Target, the bacterial ATP-dependent Clp protease adaptor ClpS: MSSHTIEKPRTGPPGGGLGGQWRVIVRNDDHNTFDGVAHALARYIPGINVDRGLQFADQIHRCGLAIVWSGHQEAAELYWDQLHGAGLTMAPLEQG

Starting nanobody, numbered sequentially along the chain: EVQLVESGGGLVQPGGSLTLSCAASGFDLGTNIMAWYRQAPGKKRELVAYIIGESLTMYMDSVKGRFTISRDNAKNSVYLQMNSLRAEDTAVYYCAKAQLRLGDIDAVDYAYWGQGTLVTVSS

A model of the two together, with the target as the first chain:
């Protein structure tokens, strides 16, 4: 099992509780390109094509981050690991 | 072979308008980010605008509301409509098929550039 540490992502009460949705979050960085982010998302995240991946890259650039997938914990950990391995800058997984 | 050919530059008075065109060949615009950059004498090249798909656009603050980027996939062409031109808009304008940096959209790793078209805004 991956040993990723779940960091409390926001001030305020903990969200979600046990069994809630887990969010896969990509952050802005200084080394990836829009195309690189788009192709990584399209390769690993179900339902994302390159055009949608470019829209996420724009959001990450403008807003600093984007939630690219949410769902149950085991899938979120897999996608997190895959995107991290592809060189994307990942926020810690967060529930809720 | 990828080619980008800009046209439409020229001399115009302040407050005037120009339409720049960029004819692309060797690739299909529809899956690419297309951008206009400009470079004024003695300055770094800077991003002016980009377009993703048909309508997701971004503009630098100084041109927002005055410039409009668009594309026509059937003609494989990208356009920059420039209105209310100012002296500080004087530059060589480049169309680009570029890999935009996530954290610094002015920094370009890999690009296909046109040769540029000069826009001069002068009284």
């Amino acid at each position: 099992m991956s040993s990723h540490t779940i960091e409390k992502p926001r001030t305020g009460p903990p969200g979600g509780g046990l069994g809630g949705q887990w969010r896969v979050i990509v952050r802005n960085d200084d080394h990836n390109t829009f195309d690189g982010v788009a192709h990584a998302l399209a390769r690993y995240i179900p339902g994302i094509n390159v055009d949608r991946g470019l829209q996420f890259a724009d959001q990450i650039h403008r807003c600093g981050l984007a939630i690219v997938w949410s769902g149950h914990q085991e899938a979120a950990e897999l996608y997190w690991d895959q995107l991290h391995g592809a060189g994307l800058t990942m926020a810690p997984l967060e529930q809720g | 072979e990828v080619q980008l050919v800009e046209s439409g530059g020229g001399l115009v008075q302040p407050g005037g308008s120009l339409t720049l065109s960029c004819a692309a060949s060797g690739f299909d615009l529809g899956t690419n980010i297309m951008a206009w950059y400009r470079q004024a004498p003695g300055k770094k090249r800077e991003l002016v605008a980009y377009i993703i798909g048909e309508s997701l656009t971004m503009y630098m603050d100084s041109v927002k509301g005055r410039f409009t980027i668009s594309r026509d996939n059937a003609k494989n062409s990208v356009y920059l409509q420039m209105n209310s031109l100012r002296a500080e808009d004087t530059a060589v304008y480049y169309c680009a098929k570029a890999q935009l940096r996530l954290g610094d959209i002015d920094a370009v790793d890999y690009a296909y550039w046109g040769q540029g078209t000069l826009v001069t805004v002068s009284s």

All structures and outcomes described here were predicted by a model, and none was measured experimentally.

The first step combined I33W, R101T and L102R in the binder. Ile33 had touched target Phe34 and Leu54, Arg101 had hydrogen-bonded to the target's Asp30 backbone, and Leu102 had nestled among target Asn28, Asn32, Phe34, Val37, Ala57 and Ile60. The predicted loss was large, and the starting design remained the template. The variant could not be placed reliably. Burying a charge at position 102 was a plausible cause, although no edit was isolated.

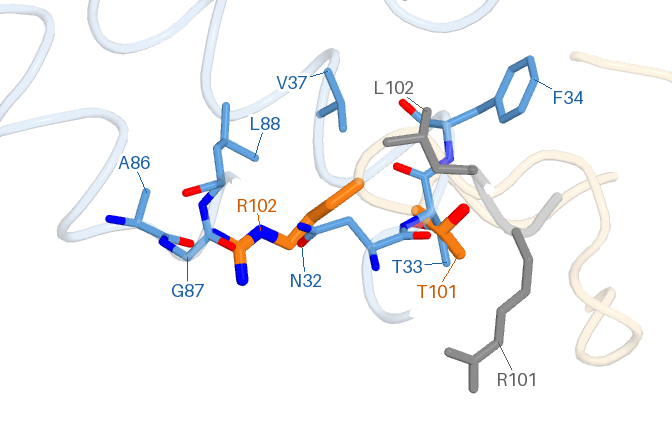
L102R and R101T are overlaid on the earlier pose near target Asn32, Phe34 and Val37, with old side chains gray, new ones orange and target residues blue. In every panel, a dashed line is a polar contact in that particular model; a bond that most other predictions lack is treated as absent in the text.

Next, L100A shortened a CDR3 leucine that lay against target Phe34 and shared a backbone hydrogen bond with it. By the model, the variant was far less likely to bind. No dependable pose emerged. Alanine can form the same backbone bond, so the missing hydrophobic bulk probably mattered.

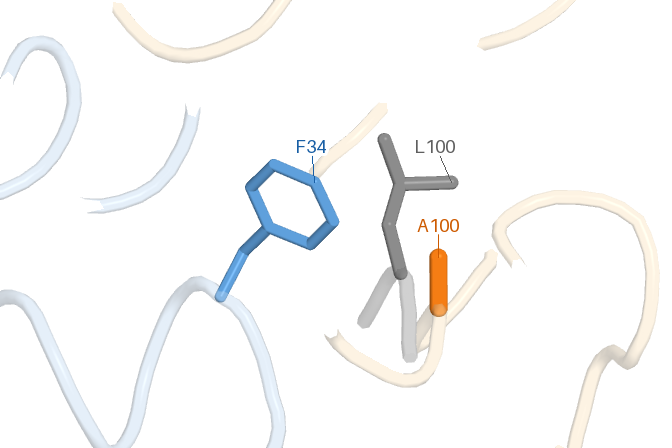
L100A is shown beside target Phe34.

Y50E replaced a CDR2 tyrosine that hydrogen-bonded to target Asp58. This was predicted to be very harmful. The binder's placement became uncertain, but a carboxylate facing that aspartate would presumably be repelled.

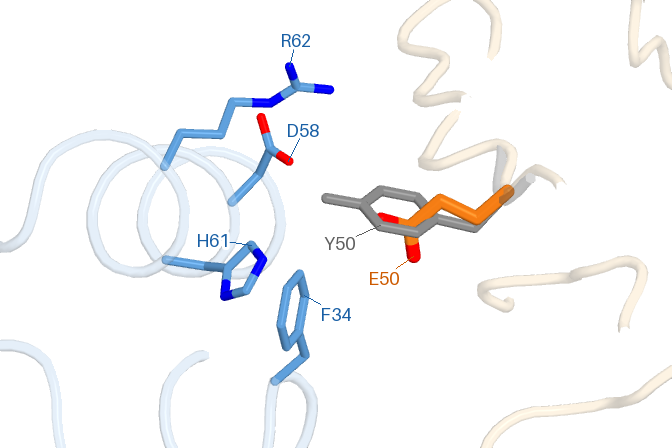
Y50E is overlaid on the earlier pose near target Phe34, Asp58, His61 and Arg62.

M58D changed a CDR2 methionine resting on target Arg62. It gave a predicted gain and entered the template. The binder's new Asp58 only grazed Arg62, and its Gln99 left target Asp35. Attraction between opposite charges, which needs no tight packing, may explain the benefit.

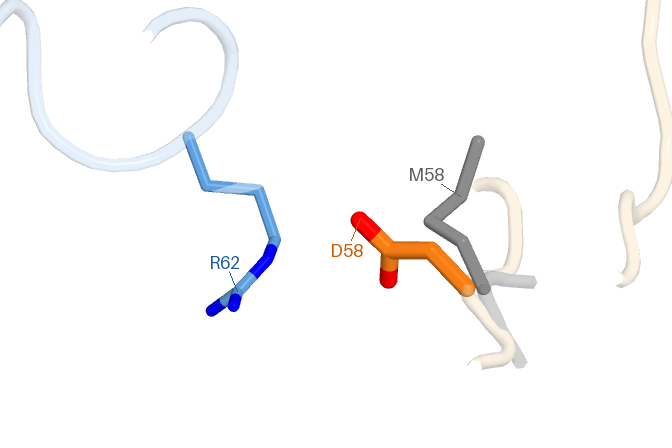
M58D is shown beside target Arg62.

In CDR1, G30R replaced a glycine with no lasting target contact. The variant was predicted to bind more tightly and became the template. Arg30 just reached target Asp51, suggesting a favorable charge pairing at the edge of the interface.

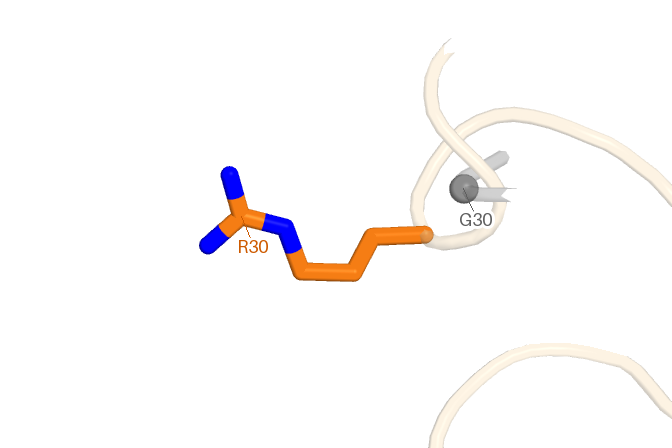
G30R is shown with no target residue close enough to draw.

L29V altered the neighboring leucine, which also lacked a steady partner on the target. A predicted loss followed. Valine made no regular contact either, while binder Gln99 lost a contact it had by then formed with target Thr33. The effect may have been indirect, through the packing of CDR1.

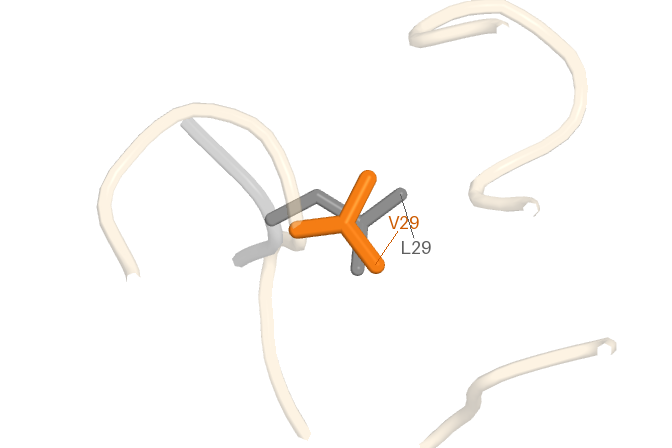
L29V appears without nearby target residues.

I52L changed a CDR2 isoleucine lying against target Phe34, Leu54 and Asp58. Binding was predicted to be weaker. Leucine kept Phe34 and Leu54 but lost Asp58, so its different branching perhaps fitted this template less well.

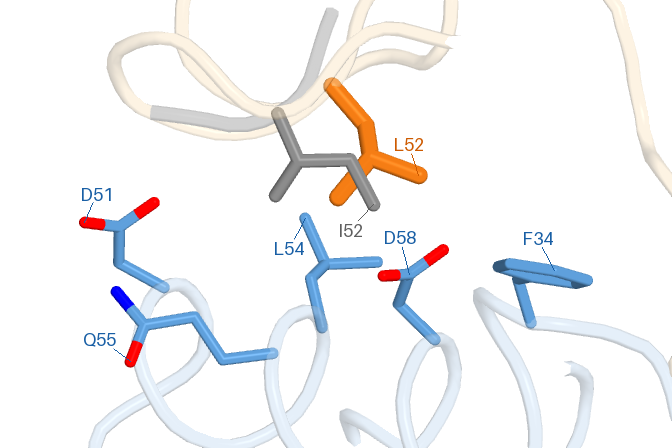
I52L is shown near target Phe34, Leu54 and Asp58.

I52F put an aromatic ring in place of the same isoleucine. The step brought a large predicted loss. Phe52 touched only target Leu54. Although binder Ile105 gained target Phe34, Ile33 lost Leu54, and binder Thr57 and Asp58 lost their contacts with target Arg62. The ring was probably too bulky and shifted the binder.

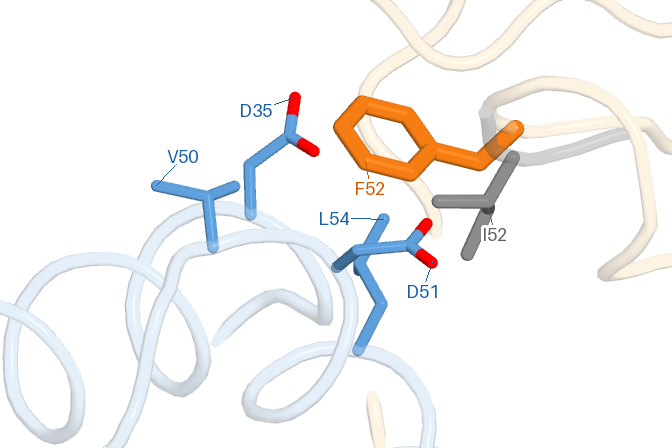
I52F is shown near target Asp35, Val50, Asp51 and Leu54, with the old binder overlaid on the new pose.

Y110N replaced a CDR3 tyrosine that had no consistent target contact. It was predicted to be harmless, but brought no gain and was not kept. Asparagine likewise stayed off the target, and the loss of binder Gln99's contact with target Thr33 apparently cost little.

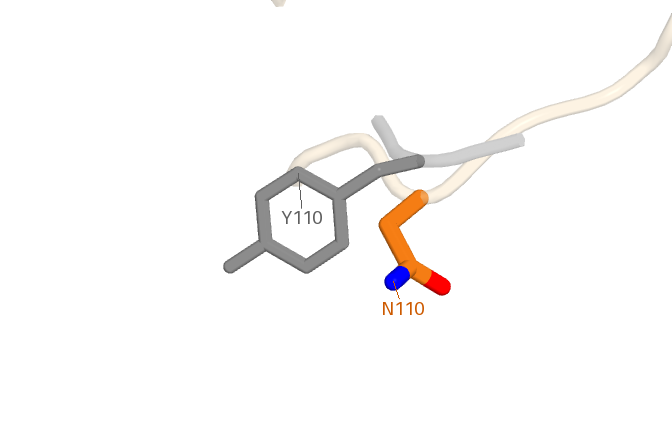
Y110N appears with no target residue in drawing range.

The next step joined D58M, Q99E and I105L, at binder positions touching target Arg62, Thr33 and His61, respectively. Together they made binding much less likely, by the model. Met58 still lay on Arg62, Glu99 touched Thr33 and target Asp35, and Leu105 added target Phe34, while binder Ile52 lost target Asp58. Removing an acid near Arg62 and adding one near Asp35 could both have hurt, but their shares could not be separated.

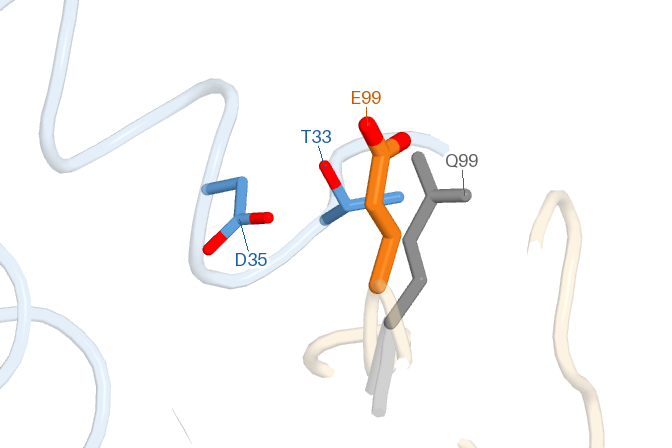
Q99E is shown beside target Thr33 and Asp35.

S55D changed a CDR2 serine without a stable target partner. The prediction was essentially unchanged, and the template kept serine. The aspartate found no partner either, which probably explained the tolerance.

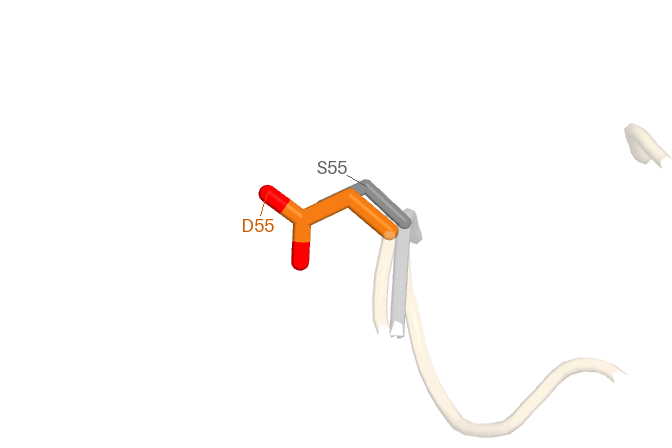
S55D appears without neighboring target residues.

D28T, I52L and L102I were then made together. Binder Asp28 had no regular target contact, Ile52 touched target Phe34, Leu54 and Asp58, and Leu102 filled the pocket around target Phe34 and Val37. The combination was predicted to be helpful, and all three edits entered the template.

Thr28 stayed off the target, and Leu52 touched target Phe34 and Asp58. Ile102 gave up target Ala57 and Ile60 but kept Asn28, Asn32, Phe34 and Val37, along with its backbone's hydrogen bonds to Asn32 and His61. Binder Arg101 and Gly103 gained hydrogen bonds to target Asp30 and Asn28, respectively, and Ile105 reached Phe34. Meanwhile, binder Tyr50 and Leu56 lost target Asp58, and Ile33 lost target Leu54. Better seating of CDR3 may have outweighed these losses, though this step alone could credit no single edit.

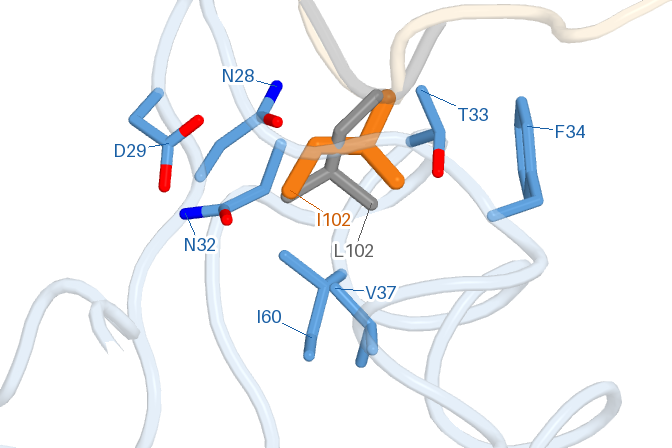
L102I is shown among target Asn28, Asn32, Phe34, Val37 and Ile60.

D58A removed the binder carboxylate that now formed a salt bridge with target Arg62. The variant was predicted to bind far more weakly. Alanine scarcely reached the arginine, and binder Thr57's backbone lost its hydrogen bond to it. Like the earlier comparison with methionine, this pointed to the value of negative charge here.

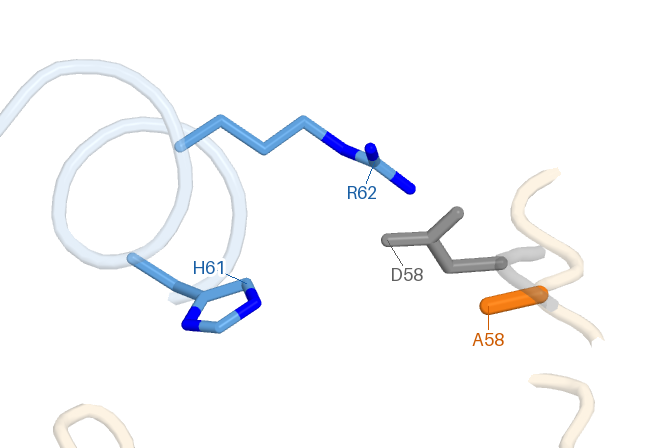
D58A is shown near target His61 and Arg62.

G103L added a side chain to a CDR3 glycine whose backbone hydrogen-bonded to target Asn28 and Asp29. The result was a large predicted loss. Leucine pressed against target Asn28, Asp29 and Asp30 and lost the Asp29 bond. Binder Ile102 gained target Thr33, but Thr57 lost its bond to target Arg62. Glycine probably allowed a close approach to this polar loop that a bulky hydrophobic group disturbed.

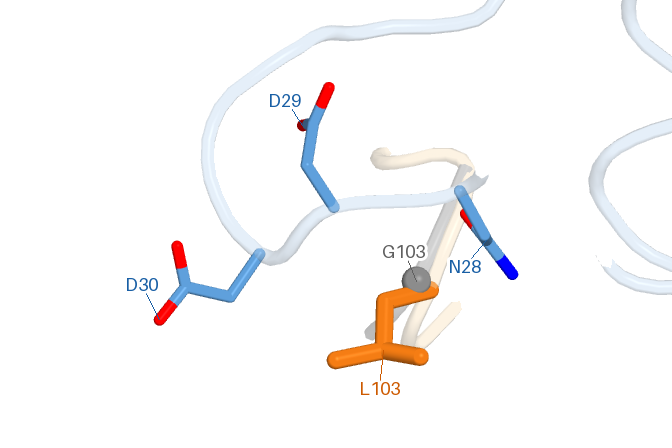
G103L is shown against target Asn28, Asp29 and Asp30.

L56M replaced a CDR2 leucine in contact with target Gln55. The edit was predicted to be neutral and was not carried forward. Methionine also reached target Leu54 and Asp58, but the cost of ordering a flexible side chain may have offset the extra contact.

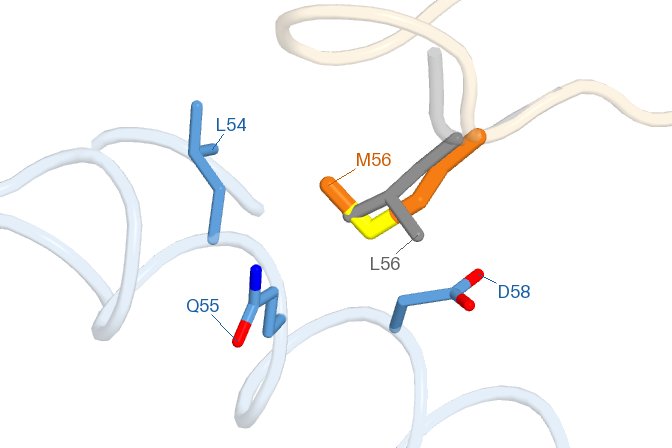
L56M is shown beside target Leu54, Gln55 and Asp58.

I102V trimmed the isoleucine seated among target Asn28, Asn32, Phe34 and Val37. By the model, this variant was less likely to bind. Valine preserved the backbone hydrogen bonds but lost Asn28 and Val37, suggesting an underfilled pocket.

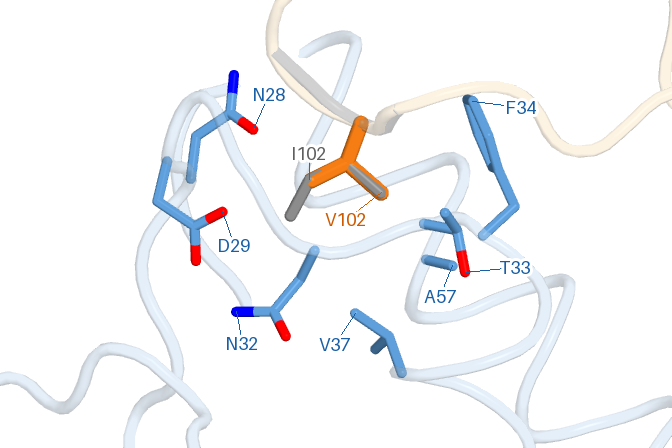
I102V is shown among target Asn28, Asn32, Phe34 and Val37.

R101K exchanged the arginine that hydrogen-bonded to the target's Asp30 backbone. The edit was predicted to be harmful. Lysine merely brushed the target from Asp30 to Phe34, without that bond. Since the charge was unchanged, arginine's reach and hydrogen-bonding geometry probably mattered.

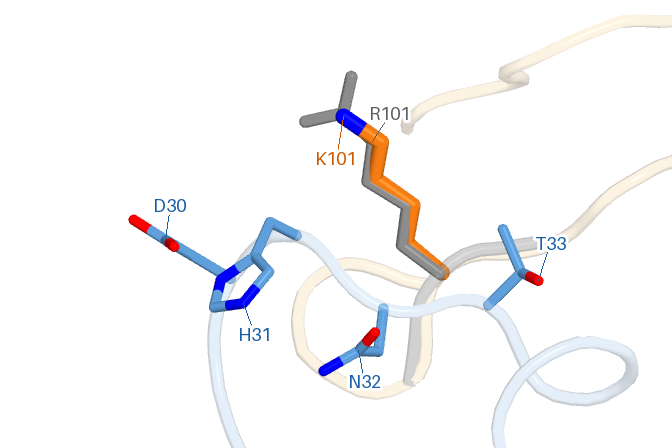
R101K is shown along target Asp30, His31, Asn32 and Thr33.

I102L restored the original leucine where isoleucine touched target Asn28, Asn32, Phe34 and Val37. Weaker binding was predicted. Leucine kept the backbone bonds but traded packing against Asn28 and Asn32 for target Thr33 and Ile60. Isoleucine's shape seemed to suit this template better, supporting a role for L102I in the earlier combined gain.

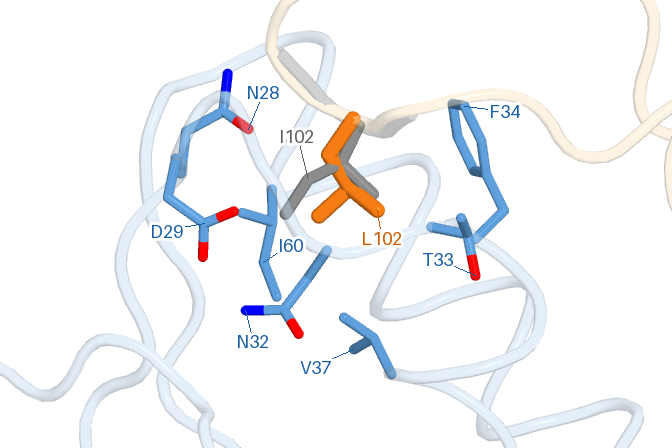
I102L is shown among target Asn28, Thr33, Phe34, Val37 and Ile60.

The best design carried D28T, G30R, I52L, M58D and L102I, had a confidently modelled interface, and was predicted to be far more likely to bind than the start: EVQLVESGGGLVQPGGSLTLSCAASGFTLRTNIMAWYRQAPGKKRELVAYILGESLTDYMDSVKGRFTISRDNAKNSVYLQMNSLRAEDTAVYYCAKAQLRIGDIDAVDYAYWGQGTLVTVSS

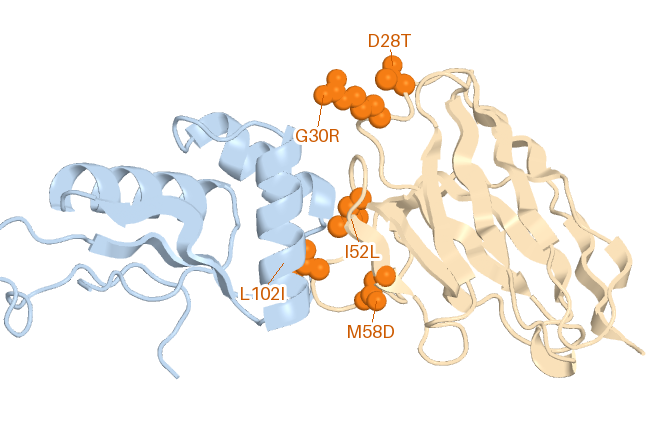
The final complex is shown with the target pale blue, the binder pale orange and the changed side chains as orange spheres.

Overall, the predictions favored a binder that covered target Phe34 with aliphatic side chains and hydrogen-bonded its CDR3 backbone to the adjoining target loop. In CDR3, this meant leucine at 100, arginine at 101, isoleucine rather than valine or leucine at 102, and glycine at 103. Around that core, they favored complementary charges, with binder Asp58 and Arg30 forming salt bridges to target Arg62 and Asp51, respectively, in the final model. Binder positions 55, 56 and 110 tolerated the edits tried. The predictions argued against shortening binder Leu29 or Leu100, an acid at 50, an aromatic ring at 52 and bulk at 103. On the weaker evidence of combined edits, they also disfavored an acid at 99 and a charge at 102.